A nanobody against a bacterial Trm112 family protein

The starting design is a 121-residue nanobody that sits across helices and loops of a bacterial Trm112 family protein. Its structures and all outcomes here are computed: plausible predictions that no experiment has checked.

Target sequence: MSGLNPELLEILVCPDTRRSLKLADASLVERVNQFIRSGKVTNRGGQKVTEPVDGGLTPEGSGPQLFYPIREEIPVLLVEEGISLESLKD

Starting nanobody: QVQLVESGGGLVQAGGSLRLSCTASGYTSNILIYAWYRQAPGKERELVAAINEYGRTIYADSVKGRFTISRDNTKNTVSLQMDSLKPEDTAVYYCNAVDLDTRERRLLEFWGQGTQVTVSS

Computed backbone of the complex, before any changes:
């Protein structure tokens, strides 16, 4: 969980699309971490993601499927830190 | 670097109204969320209301329909209109801001010092 009051998560928005955000469930976090551990993740800023995440925030509703990392209970809400979930297909 | 100053607290009879105001100063161009919290003696601080930069709001169930949060981004202020006040609303009310710090690349919180609201029966 982030260090931010969880109630405030309800009104956080994606910095790119302005869609509401929610916490990623544990299965999604593990899936993202599996791809990170295999070296298959590049974020939208063009940086390879090499460290597993503690959690994530995902936009609700229709539109691009993005994942914003949470590390050490701190969300990283920057467009360039976002991970496209659509790019993590097998 | 962000400083928050609350005003508008005081003593009011049950059924009355108060309007709290909070002004943010310092580097404030990216305040994502303003919130109001309250803390009664012997109780934990609780969220009362919050508003994001686009006007989307949430309220504690105990205040829905009675309290209205609003913000003015040009003046860097957030307000809480409190109507139909009850003795149970007696507390110190705190202004809170959530800012995106691009140097630290994370969200930071700032707090005001609080303003007392007392509702007499």

Numbering is sequential along each chain, with no antibody scheme. The nanobody's CDR1, CDR2 and framework gather around the target helix bearing Leu8 and Ile11, while CDR3 reaches target Leu4, Pro75, Leu78 and Glu81. Mutations are always in the nanobody, and each variant is compared with the incumbent, the best design so far.

Problem: Should I prioritize Ala50 to Ile with Tyr54 to Gln, both in CDR2?

Solution: No, predicted binding falls sharply. Ala50 grazes target Leu8 and Ile11, and Tyr54 rests against target Val13 and Arg18. The variant has no reliable placement, so crowding by isoleucine and loss of the aromatic ring remain untested explanations.

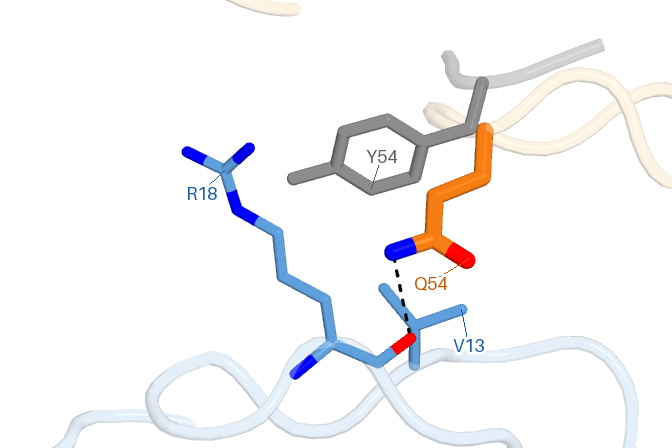
Tyr54 to Gln near target Val13 and Arg18, with the old side chain gray, the new one orange and target residues blue. Here and below, any dashes link polar atoms that lie close in one sampled model; the description keeps to bonds found in a majority of the models.

Problem: Is the CDR2 variant Arg56 to Ser worse than the incumbent?

Solution: No, it is predicted to be equivalent. Arginine leans on target Ile11 and hydrogen-bonds to target Ser20, whereas serine only brushes Ile11. That exchange seems to cost little.

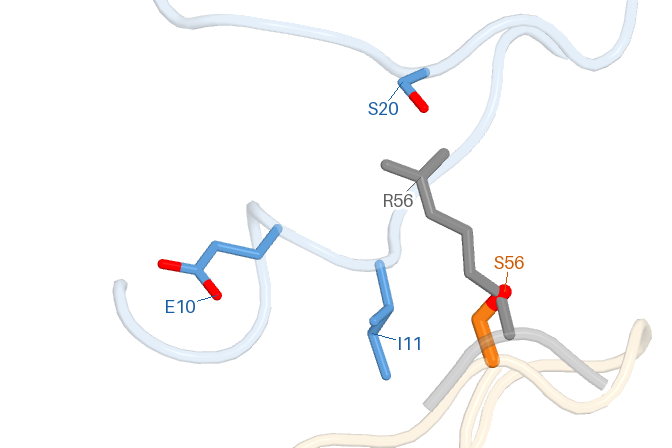
Arg56 to Ser near target Glu10, Ile11 and Ser20.

Problem: Does Arg56 to Glu sacrifice binding strength?

Solution: No, modelled strength is preserved. Glutamate also gives up the bond to target Ser20 and only skims target Ile11 and Val13. Even reversed charge is tolerated, suggesting an undemanding position.

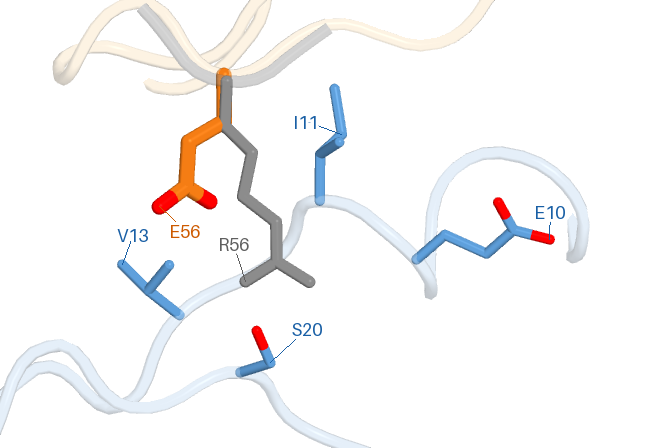
Arg56 to Glu near target Glu10, Ile11, Val13 and Ser20.

Problem: Does Val98 to Met, in CDR3, affect binding?

Solution: Not appreciably, by prediction. Both hydrophobic side chains lie against target Leu4. Nanobody Leu100 and Arg105 lose their packing with target Leu78, without evident penalty.

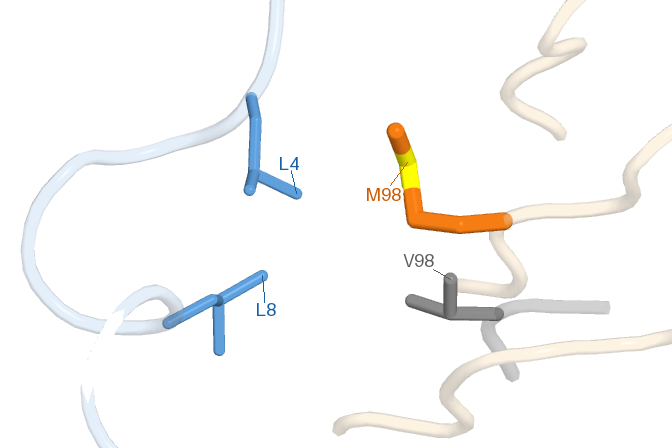
Val98 to Met near target Leu4 and Leu8.

Problem: Should I prioritize Ile51 to Phe in CDR2 with Glu109 to Met in CDR3?

Solution: No, expected binding falls. Position 51 hardly reaches target Ile11 either way. Glu109 rests on target Leu4, while methionine only grazes Leu4 and neighboring Gly3. Lost packing or the bulkier ring could be responsible.

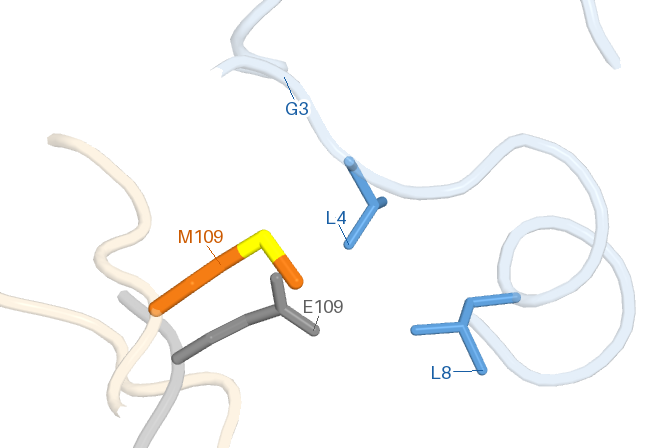
Glu109 to Met near target Gly3, Leu4 and Leu8.

Problem: Is the variant with Thr57 to Leu in CDR2 and Leu100 to Asn in CDR3 worse than the incumbent?

Solution: No, it is predicted to be better and becomes the incumbent. Position 57 stays marginal to target Ile11. Position 100 trades packing against target Leu78 for a hydrogen bond to the backbone of target Leu77, and nanobody Leu107 gains a backbone-to-backbone bond with target Pro75. These bonds plausibly fasten CDR3 to the target loop, though this variant cannot separate the two mutations.

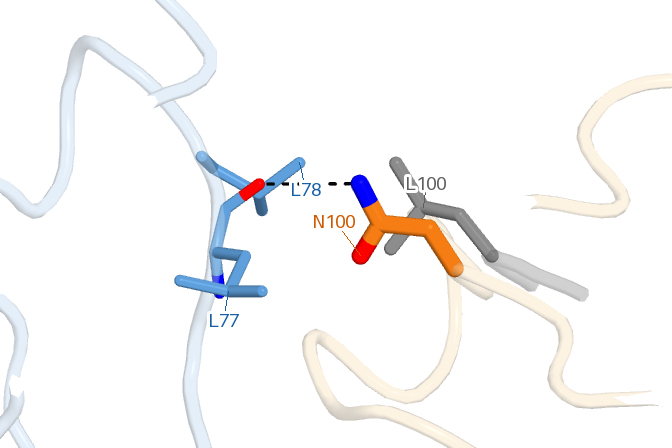
Leu100 to Asn near target Leu77 and Leu78.

Problem: Does Leu107 to Ile, in CDR3, sacrifice binding strength?

Solution: No, computed strength holds. The similarly sized isoleucine keeps the backbone bond to target Pro75 and the packing against target Pro75 and Leu77. Nanobody Asn100 settles against Leu77 as Arg105 leaves target Leu78.

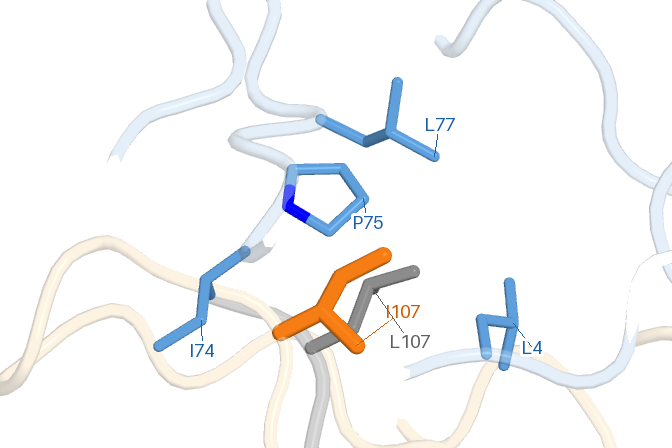
Leu107 to Ile near target Leu4, Ile74, Pro75 and Leu77.

Problem: Do Tyr54 to Phe and, in CDR3, Arg105 to Ser affect binding?

Solution: They seem to: predicted binding weakens. Phenylalanine still meets target Val13 and Arg18 but, lacking a hydroxyl, loses the incumbent's hydrogen bond to Arg18. Short, neutral serine forfeits arginine's salt bridge with target Glu81 and its packing against target Leu78. Either loss could matter.

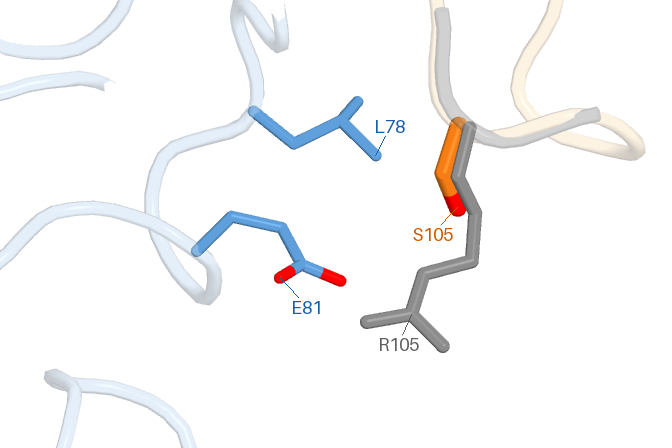
Arg105 to Ser near target Leu78 and Glu81.

Problem: Should I prioritize Val98 to Leu with Leu107 to Phe?

Solution: No, modelled binding falls. Leucine at 98 loosens contact with target Leu4. Phenylalanine reaches Leu4 and still covers target Pro75 and Leu77, but the backbone bond to Pro75 disappears and contacts shift elsewhere. The ring may displace CDR3, though neither mutation is tested alone.

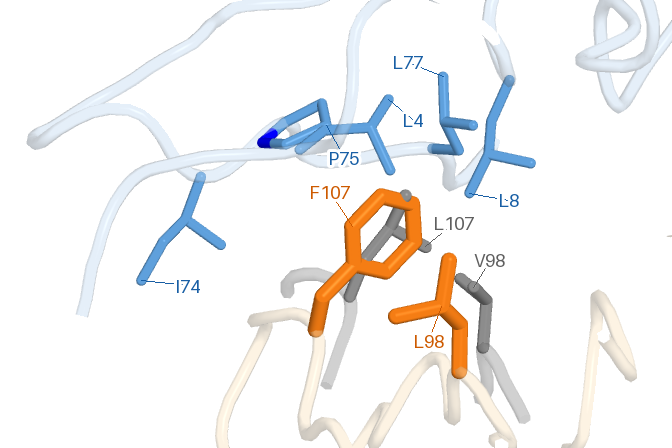
Leu107 to Phe and Val98 to Leu near target Leu4, Leu8, Ile74, Pro75 and Leu77.

Problem: Is the Ile51 to Val variant worse than the incumbent?

Solution: No, the prediction is about the same. Both residues only brush target Ile11, so trimming a carbon probably removes little from the interface.

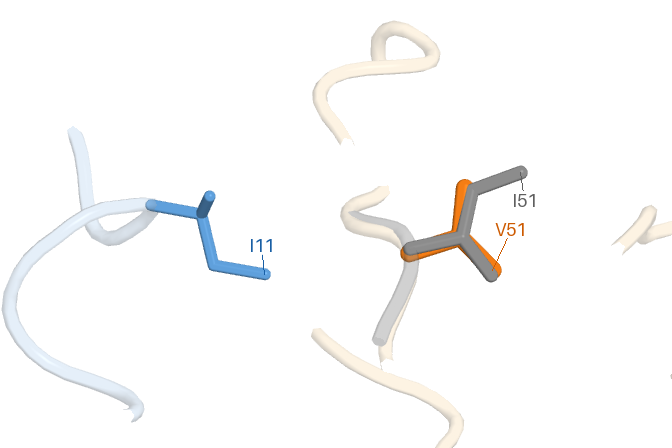
Ile51 to Val near target Ile11.

Problem: Does Asn100 to Asp sacrifice binding strength?

Solution: Yes, predicted strength drops. The hydrogen bond to the backbone of target Leu77 vanishes, leaving faint contact with Leu77 and Leu78. Aspartate has a similar shape but no amide to donate a hydrogen bond, which likely explains the loss.

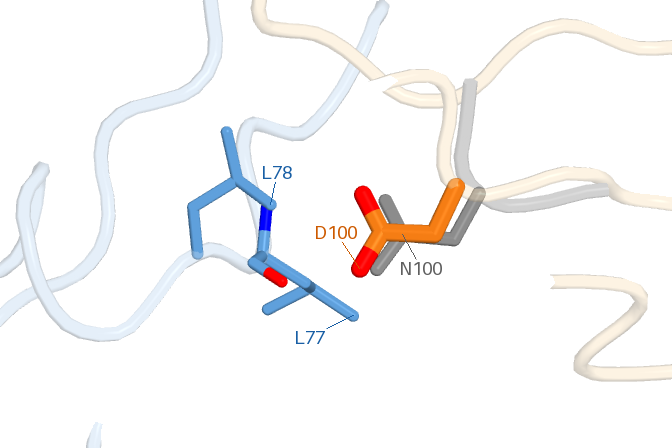
Asn100 to Asp near target Leu77 and Leu78.

Problem: Does Thr102 to Arg, in CDR3, affect binding?

Solution: It seems to: computed binding improves, making this the incumbent. Threonine scarcely reaches target Leu78. Arginine lies against it and forms a salt bridge with Glu80 in the adjoining target helix, apparently using both its long stem and its positive tip.

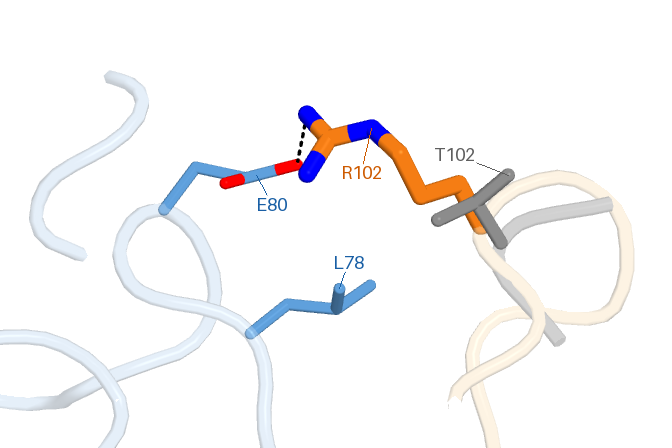
Thr102 to Arg near target Leu78 and Glu80.

Problem: Should I prioritize Arg102 to Asn?

Solution: No, expected binding falls. Asparagine loses the bridge to target Glu80 and only grazes target Leu78, much like threonine. This suggests the position rewards reach, positive charge or both.

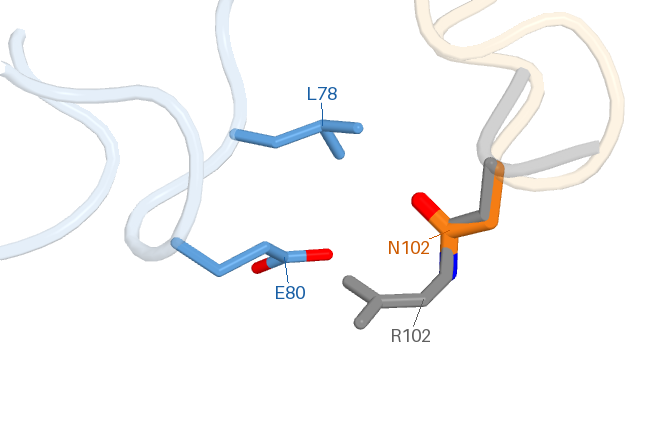
Arg102 to Asn near target Leu78 and Glu80.

Problem: Is the Asn100 to Ile variant worse than the incumbent?

Solution: Yes, it is predicted to be much worse. Isoleucine presses against target Leu77 without bonding to its backbone. Nanobody Ile33, Arg105 and Arg106 also lose packing with target Leu12, Leu78 and Ile74, respectively. The branched side chain may unsettle the wider interface.

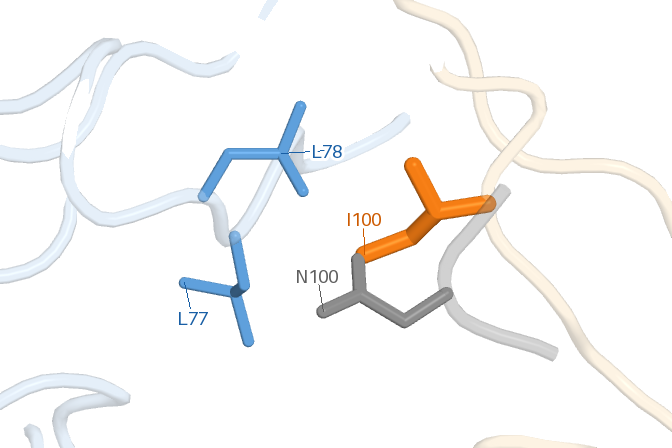
Asn100 to Ile near target Leu77 and Leu78.

Problem: Does Ile58 to Lys in CDR2, with Asn100 to Leu, sacrifice binding strength?

Solution: Yes, modelled strength declines. Position 58 leaves hydrophobic target Leu8 and Ile11 for Glu7 and Glu10, forming a salt bridge with Glu10, and nanobody Arg56 slips off Ile11. Leu100 regains target Leu78 but lacks the backbone bond to Leu77. The decline fits the other replacements of Asn100, leaving lysine's own effect unknown.

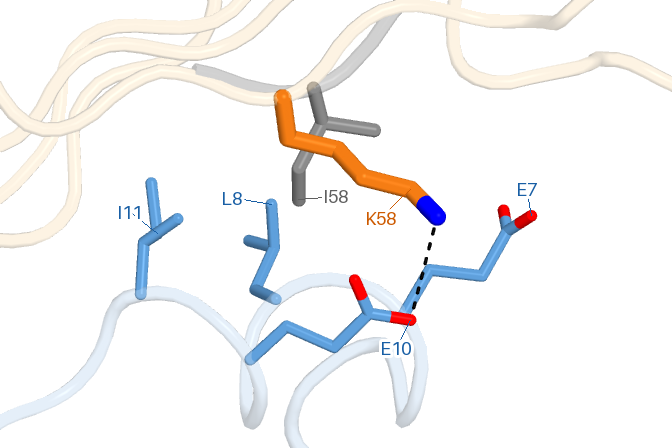
Ile58 to Lys near target Glu7, Leu8, Glu10 and Ile11.

Problem: Does Leu108 to Val, in CDR3, affect binding?

Solution: It seems to: predicted binding improves, and this becomes the incumbent. Leucine has no consistent target contact, and valine merely brushes target Met1, so the contacts do not explain the gain.

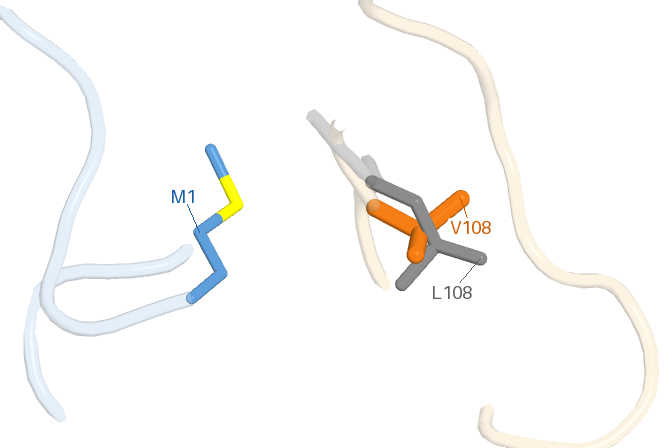
Leu108 to Val near target Met1.

The best design carries Thr57 to Leu, Leu100 to Asn, Thr102 to Arg and Leu108 to Val. It is predicted to bind far better than the start, with a confidently modelled interface.

Final nanobody: QVQLVESGGGLVQAGGSLRLSCTASGYTSNILIYAWYRQAPGKERELVAAINEYGRLIYADSVKGRFTISRDNTKNTVSLQMDSLKPEDTAVYYCNAVDNDRRERRLVEFWGQGTQVTVSS

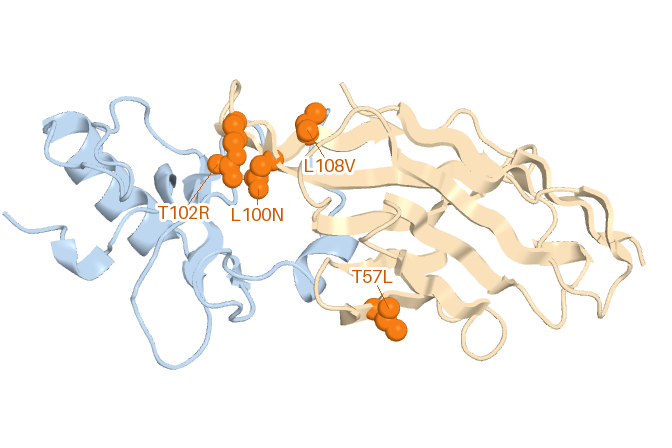
The final complex, with the target pale blue, the nanobody pale orange and side chains that differ from the start as orange spheres.

The predictions favor a CDR3 fastened along the target loop from Pro75 to Leu78. That means asparagine at nanobody position 100, bonding to the Leu77 backbone, and leucine or isoleucine at 107, preserving the backbone bond to Pro75. They favor arginine at 102 for target Glu80 and, less certainly, at 105 for target Glu81. Valine is favored at 108 for unclear reasons.

Nanobody Ile33, Leu47 and Ile58 provide hydrophobic cover for the target's Leu8 and Ile11 helix, while Tyr37 and Asn52 add hydrogen bonds, although none is tested alone. Position 56 is permissive, and 98 accepts valine or methionine.

The predictions disfavor aspartate or hydrophobic residues at 100 and short polar ones at 102. Replacing Tyr54, or introducing Ile50, Phe51, Lys58, Leu98, Ser105, Phe107 or Met109, also warrants caution, though each loses only as part of a pair.